Substitutions in an antibody Fv against the RNA binding protein YcfA

The target was YcfA, of the HicA-like mRNA interferase family: MPNPFPSLKAKQMLAVLLSLGYEERARRGSHRKLVCEGRPPLTFAFHDGVSLAPGVVKDILVKQVGLDIEEALKVVRGDD

The starting Fv, numbered sequentially along each chain (H: heavy, L: light, target residues unprefixed), was: VH: QVQLVQSGAEVKKPGSSVKVSCKASGYTSSTLIVSWVRQAPGQGLEWIGGISNIFDKTNYNAKFQGRVTITVDKSTTTAYMELSSLRSEDTAVYFCARPPILGGDKPKGVWGQGTTVTVSS VL: DIQMTQSPSSLSASVGDRVTITCKASQSVSYGLAWYQQKPGKAPKFLIYAADMRLSGVPDRFSGSGSGTDFTLTISSLQPEDFATYFCQQFLRPPYTFGQGTKLEIK

All structures and binding outcomes here were computed, not measured.

Against the starting Fv, H:F55D+H:I101M lost on predicted affinity. H:Phe55 in CDR-H2 had nestled among Leu20, Tyr22, Cys36, Arg39 and Val65, and H:Ile101 in CDR-H3 against Arg77 and Gly78. No reliable complex emerged, but a carboxylate probably suited the largely hydrophobic Leu20 pocket poorly.

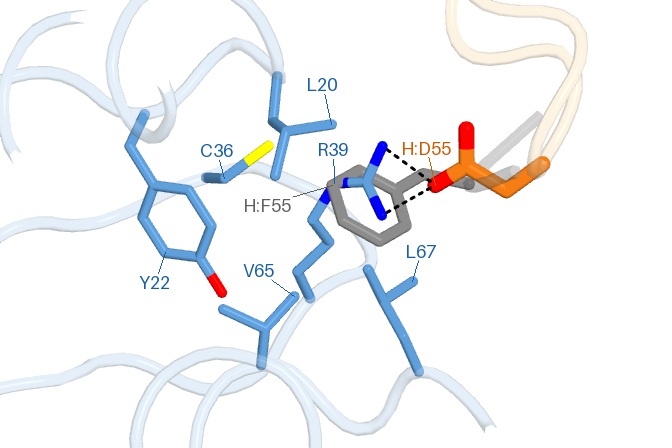
H:F55D near target Leu20, Tyr22 and Arg39, with the old side chain gray, the new one orange and target residues blue. Only one of the repeated predictions is pictured each time, with dashes for its possible hydrogen bonds; a bond that most other predictions lack is treated as absent in the text.

For H:I54M+H:I101S, the predicted consequence for complex formation was a loss. The isoleucines had rested on Leu67 and on Arg77 and Gly78, respectively. Losing their branched, nonpolar surfaces may have hurt, though the new binding geometry was uncertain.

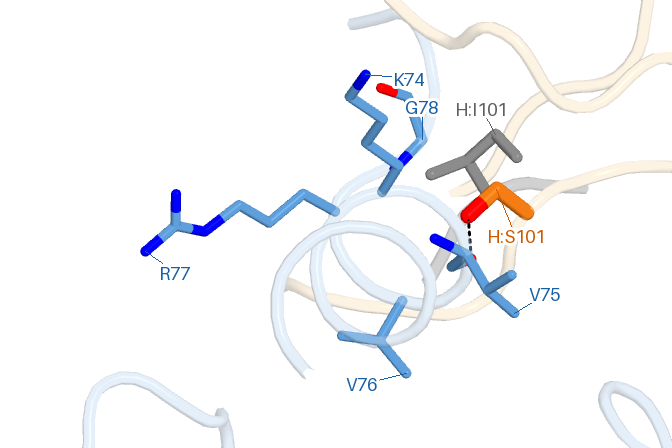
H:I101S near target Val76, Arg77 and Gly78.

The design carrying H:Y27K+H:I54N underperformed the running best in modelled binding. H:Tyr27 in CDR-H1 had leaned on Asp79. Polar asparagine seemed a poor partner for Leu67, but without a dependable structure that remained a guess.

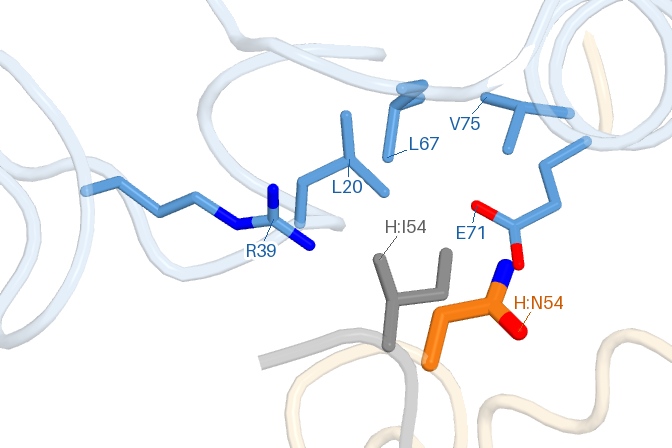
H:I54N near target Leu67, Glu71 and Val75.

H:L102W+L:Y96W was predicted to gain affinity and became the running best. H:Trp102 in CDR-H3 met Gln12 and Val16 as leucine had, while L:Trp96 in CDR-L3 only grazed Leu18 and, newly, Ser19. Elsewhere, H:Ser52 gained a hydrogen bond to the Leu20 backbone and L:Arg93 a salt bridge to Glu23, while H:Arg98 lost its bridge to Asp79. The larger rings may have reseated the loops, but neither could be credited alone.

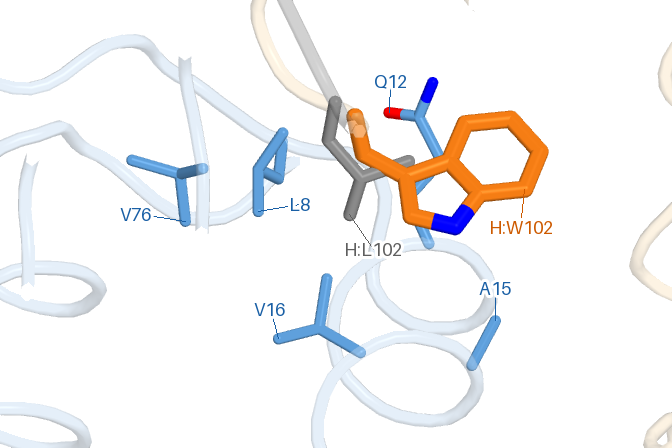
H:L102W near target Gln12, Ala15 and Val16.

Against the new running best, H:I101E+L:L92V lost heavily on predicted affinity and could not be placed reliably. Glutamate, replacing the contact with Arg77 and Gly78, may have been repelled by nearby Asp79 and Asp80. Valine shortened a CDR-L3 side chain that had reached Leu18 and Glu24.

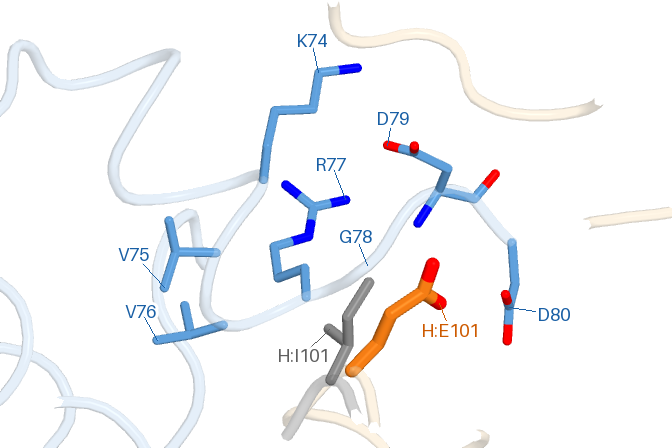
H:I101E near target Arg77, Gly78, Asp79 and Asp80.

With L:D52W+L:R93P, the computed effect on binding was a loss. In CDR-L2, tryptophan lay against Lys11 and Gln12 but could not replace aspartate's salt bridge to Lys11. Proline gave up arginine's bridge to Glu23 and hydrogen bond to the Glu24 backbone. The added bulk apparently did not repay those polar contacts.

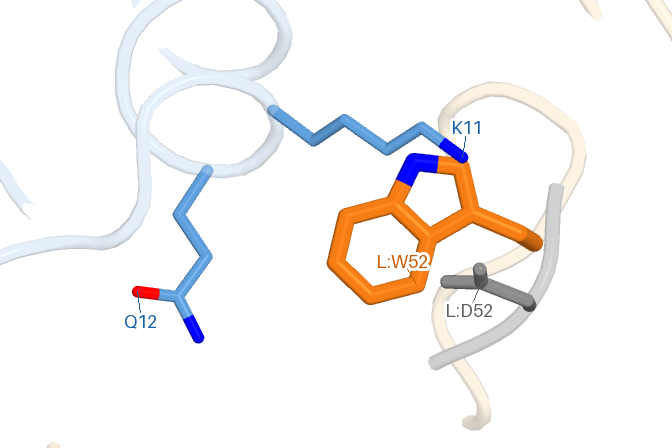
L:D52W near target Lys11 and Gln12.

The design with L:D52E+L:P94Y roughly matched the running best in predicted binding and was not kept. Glutamate preserved the Lys11 salt bridge. Tyrosine in CDR-L3 retained proline's contact with Glu23 and added a backbone hydrogen bond to it, perhaps offset by losses such as H:Trp102 leaving Gln12.

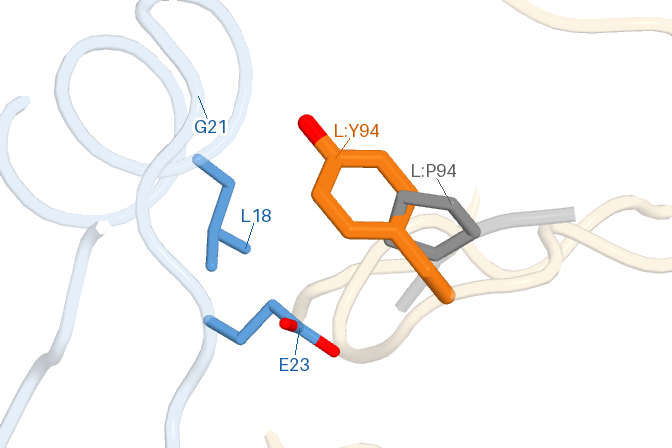
L:P94Y near target Leu18, Gly21 and Glu23.

H:G26R+L:R93K was expected to leave affinity about unchanged, so the running best stood. Position H:26 in CDR-H1 went from brushing Asp79 to brushing Asp80. Lysine lost arginine's bonds to Glu23 and Glu24, suggesting that they contributed little.

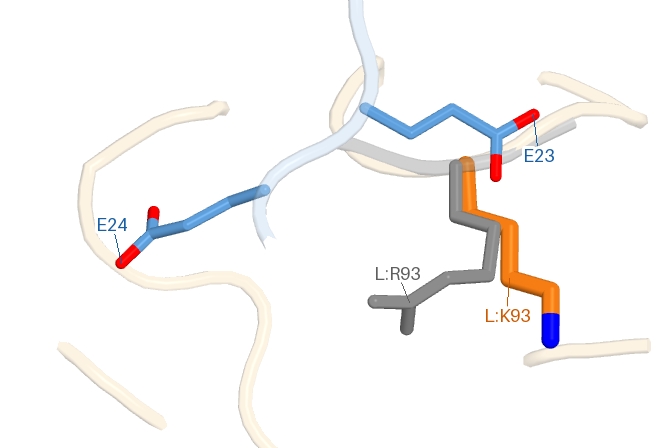
L:R93K near target Glu23 and Glu24.

H:T28R+H:F55Y lost to the running best on computed affinity. The CDR-H1 arginine found no stable partner, whereas threonine's backbone had bonded to Asp79. H:Tyr55 kept Leu20, Cys36 and Arg39 but lost Tyr22 and Val65, possibly because its hydroxyl fitted the nonpolar pocket badly.

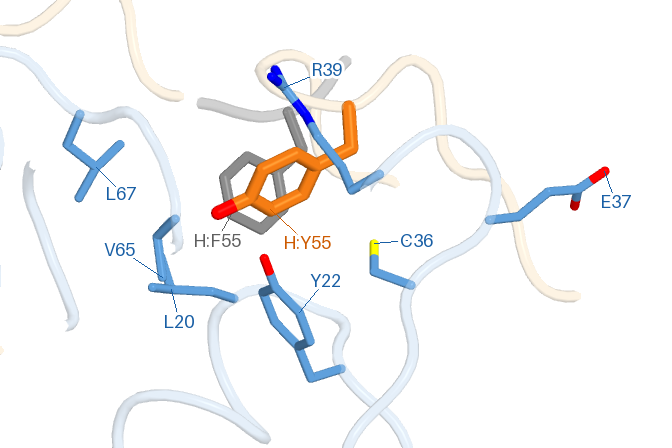
H:F55Y near target Leu20, Tyr22, Cys36 and Val65.

The predicted consequence of L:S30K+L:Y31W was a large loss of binding, with no trustworthy complex. In CDR-L1, serine had hydrogen-bonded to Glu24 and Arg32, and tyrosine had lain against Lys11 and Phe46. Lysine may have repelled Arg32, and tryptophan may have been too bulky.

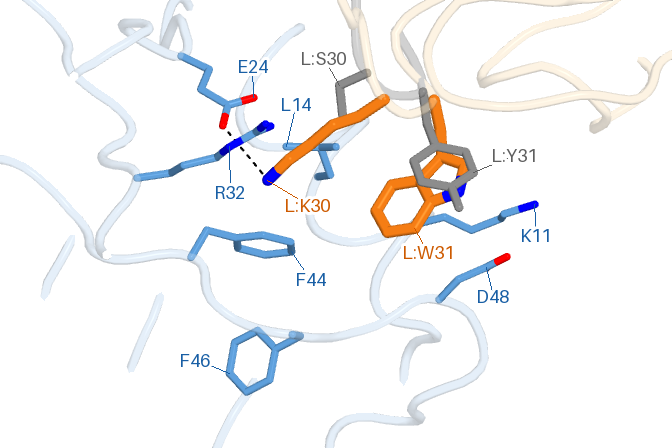
L:S30K+L:Y31W near target Lys11, Glu24, Arg32 and Phe46.

The Fv carrying H:I33N+L:Y31Q fell far below the running best in modelled binding. Its placement was unresolved, but polar amides were plausibly poor replacements for the CDR-H1 isoleucine on Leu20 and the aromatic ring on Lys11 and Phe46.

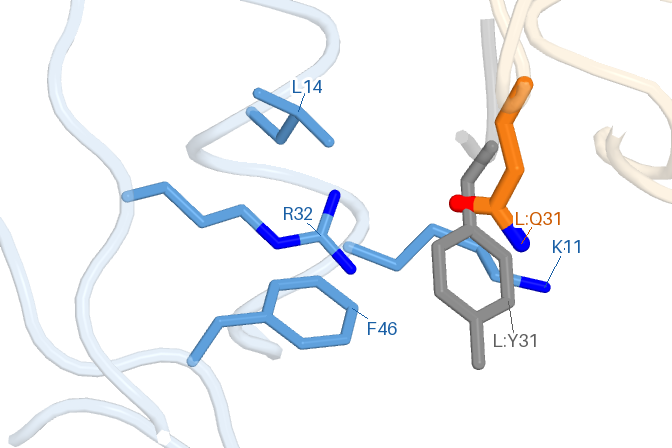
L:Y31Q near target Lys11, Leu14 and Phe46.

H:Y27N+L:G32K was predicted to lose much affinity. H:Tyr27 had only skimmed Asp79, and L:Gly32 in CDR-L1 Leu18, so the old contacts did not explain the drop, and no credible new structure emerged. Perhaps the glycine site had no room for lysine.

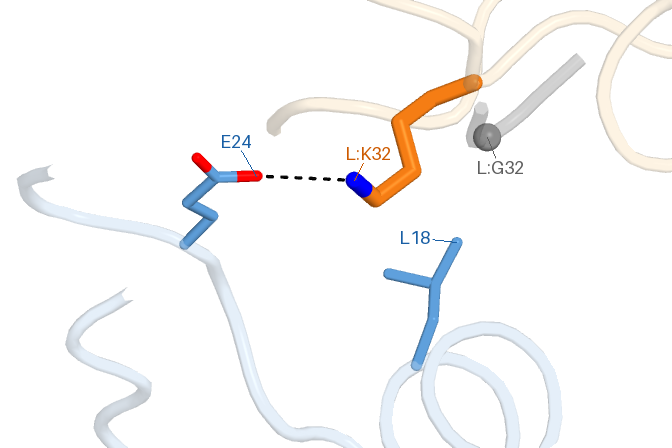
L:G32K near target Leu18 and Glu24.

Against the running best, H:F55L+L:P94H won by a wide margin on predicted affinity and was carried forward. Leucine held Leu20, Tyr22 and Arg39 while giving up Cys36 and Val65. Histidine stayed on Glu23, reached Gly21 and made a backbone hydrogen bond to Glu23, which proline, lacking an amide hydrogen, could not donate. L:Leu92 also paired backbones with Glu24, although L:Arg93 lost its Glu23 bridge and approached like-charged Arg25. L:Tyr94 had brought both backbone bonds in a tied design, so histidine's fit or the leucine probably mattered too.

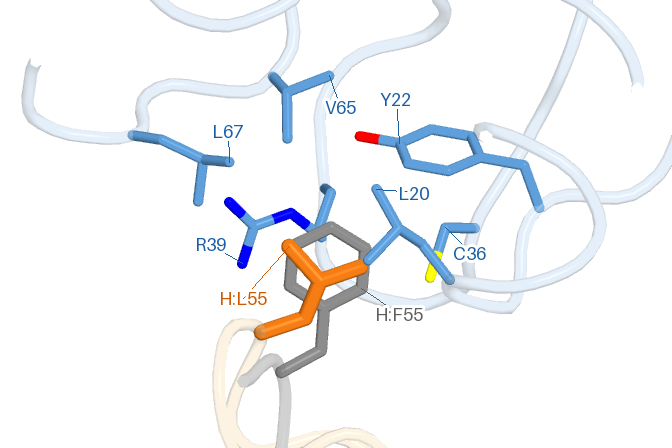
H:F55L near target Leu20, Tyr22 and Arg39.

For the double reversion H:W102L+L:H94P, the computed result was a large loss of binding. Tryptophan had contacted Gln12 and Val16 and made backbone hydrogen bonds with Arg77 and Gly78, whereas leucine merely skirted Val75 through Gly78. Proline lost Gly21 and the bond to Glu23, and the pairing of L:Leu92 with Glu24 went too. Two patches seemed to loosen at once.

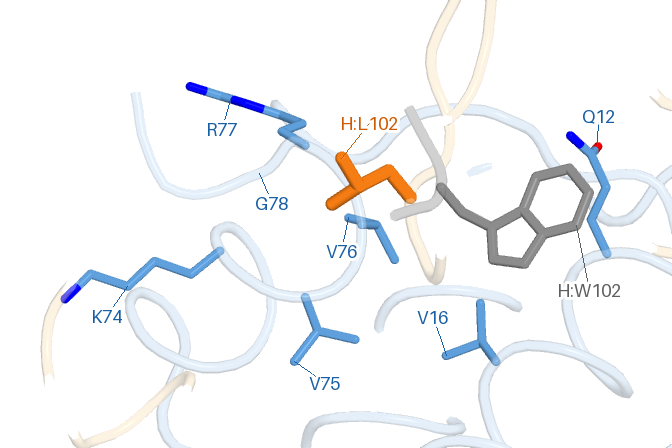
H:W102L near target Gln12, Val16, Arg77 and Gly78.

The design carrying H:Y27L+L:R93P underperformed the running best in predicted binding. Leucine kept tyrosine's contact with Asp79. Proline removed the charge beside Arg25 but hardly engaged Glu23 or Glu24, while L:His94 lost Gly21 and H:Ile33 lost Leu20. Since the earlier L:R93P design had also lost, proline may have distorted CDR-L3.

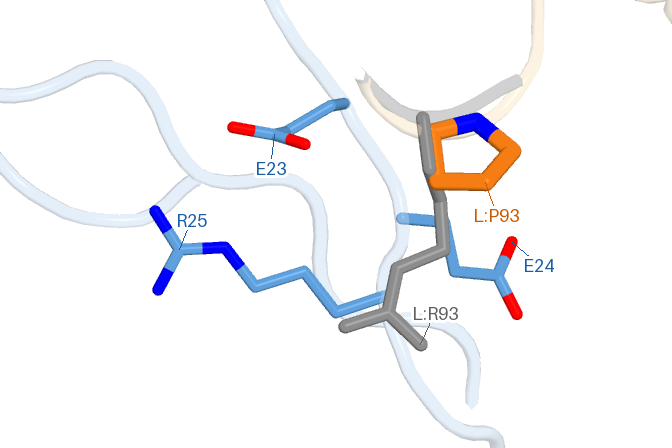
L:R93P near target Glu23, Glu24 and Arg25.

H:S52A+H:P99L was predicted to gain affinity and became the running best. Alanine in CDR-H2 stayed on Leu20, and leucine in CDR-H3 on Ser19. H:Leu55 traded Tyr22 for Leu67, and H:Lys57 lost a salt bridge to Glu37. These contacts offered no clear explanation, though a less polar surface against this helix may have helped.

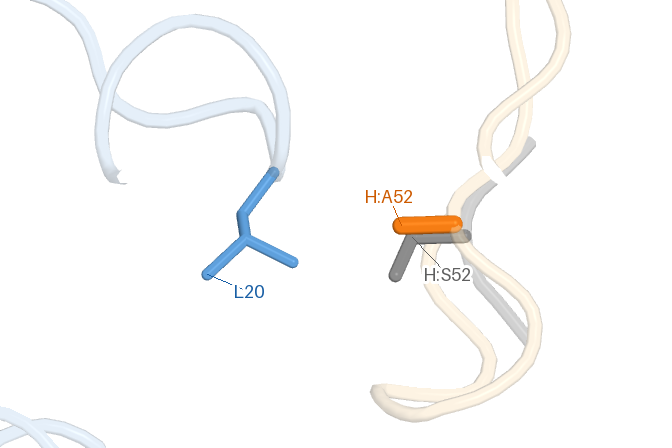
H:S52A near target Leu20.

Against that running best, L:S30E+L:R93Y lost on modelled affinity. Glutamate replaced serine's hydrogen bond to Arg32 with salt bridges to Arg27 and Arg32, but sat close to Glu24. Tyrosine removed the repulsion with Arg25 and rested on Glu24. Desolvating one carboxylate beside another may have cost more than the bridges returned.

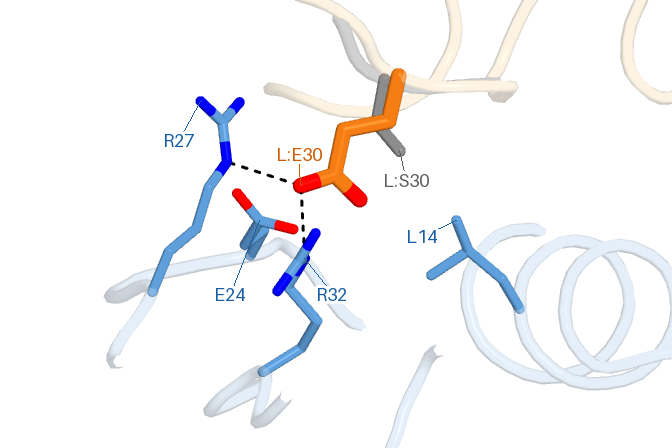
L:S30E near target Glu24, Arg27 and Arg32.

H:I54V+H:W102L made essentially no difference to predicted binding and was not kept. Valine retained Leu67 and Val75 but lost Glu71, and leucine settled on Ala15 and Val16 where tryptophan had touched Gln12. Tryptophan thus looked dispensable here, hinting that removing L:His94 had mattered in the double reversion, although the backgrounds differed.

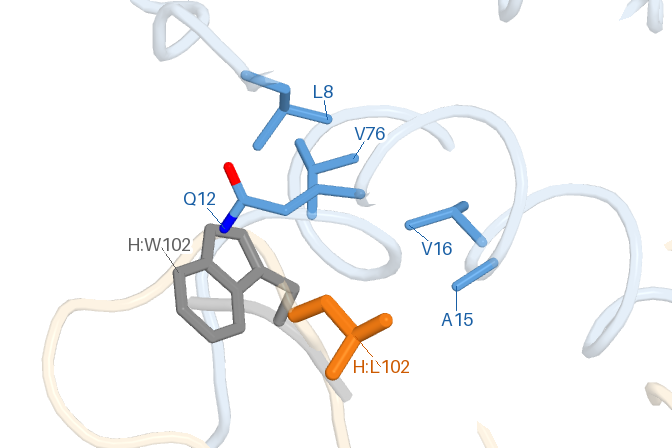
H:W102L near target Gln12, Ala15 and Val16.

The best design overall, predicted to bind far better than the start, carried H:S52A+H:F55L+H:P99L+H:L102W+L:P94H+L:Y96W: VH: QVQLVQSGAEVKKPGSSVKVSCKASGYTSSTLIVSWVRQAPGQGLEWIGGIANILDKTNYNAKFQGRVTITVDKSTTTAYMELSSLRSEDTAVYFCARLPIWGGDKPKGVWGQGTTVTVSS VL: DIQMTQSPSSLSASVGDRVTITCKASQSVSYGLAWYQQKPGKAPKFLIYAADMRLSGVPDRFSGSGSGTDFTLTISSLQPEDFATYFCQQFLRHPWTFGQGTKLEIK

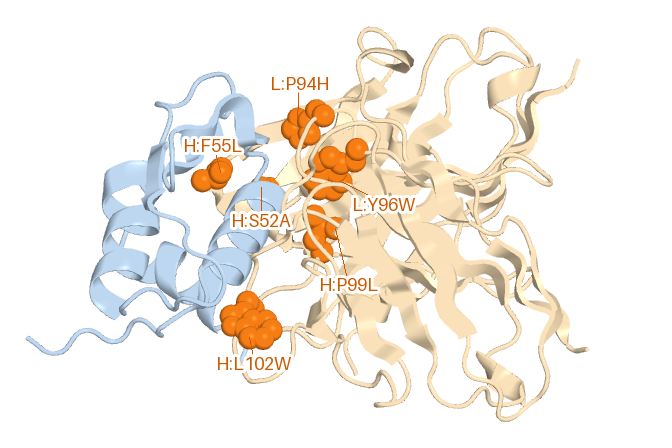
The whole final complex, with the target pale blue, the binder pale orange and side chains that differ from the start as orange spheres.

Because substitutions came in pairs, single-position preferences remained inferences. The predictions favored nonpolar heavy-chain residues over Ser19, Leu20, Val65 and Leu67: isoleucine at H:33, alanine at H:52, isoleucine or valine at H:54, and leucine at H:55 and H:99. Tryptophan or leucine served at H:102, and every design replacing H:Ile101 fared worse.

On the light chain, they favored a small polar L:Ser30 at Arg32, aromatic L:Tyr31 on Lys11 and Phe46, an acid at L:52 for Lys11, and L:Gly32 and L:Leu92 beside Leu18. L:His94 suited the Gly21 to Glu24 stretch, where CDR-L3 made backbone hydrogen bonds, while L:Trp96 was carried along with little direct contact.

The predictions disfavored polar or charged groups at H:55, proline at L:93, lysine at L:32, and either charge at L:30, where the target presented acidic and basic residues side by side.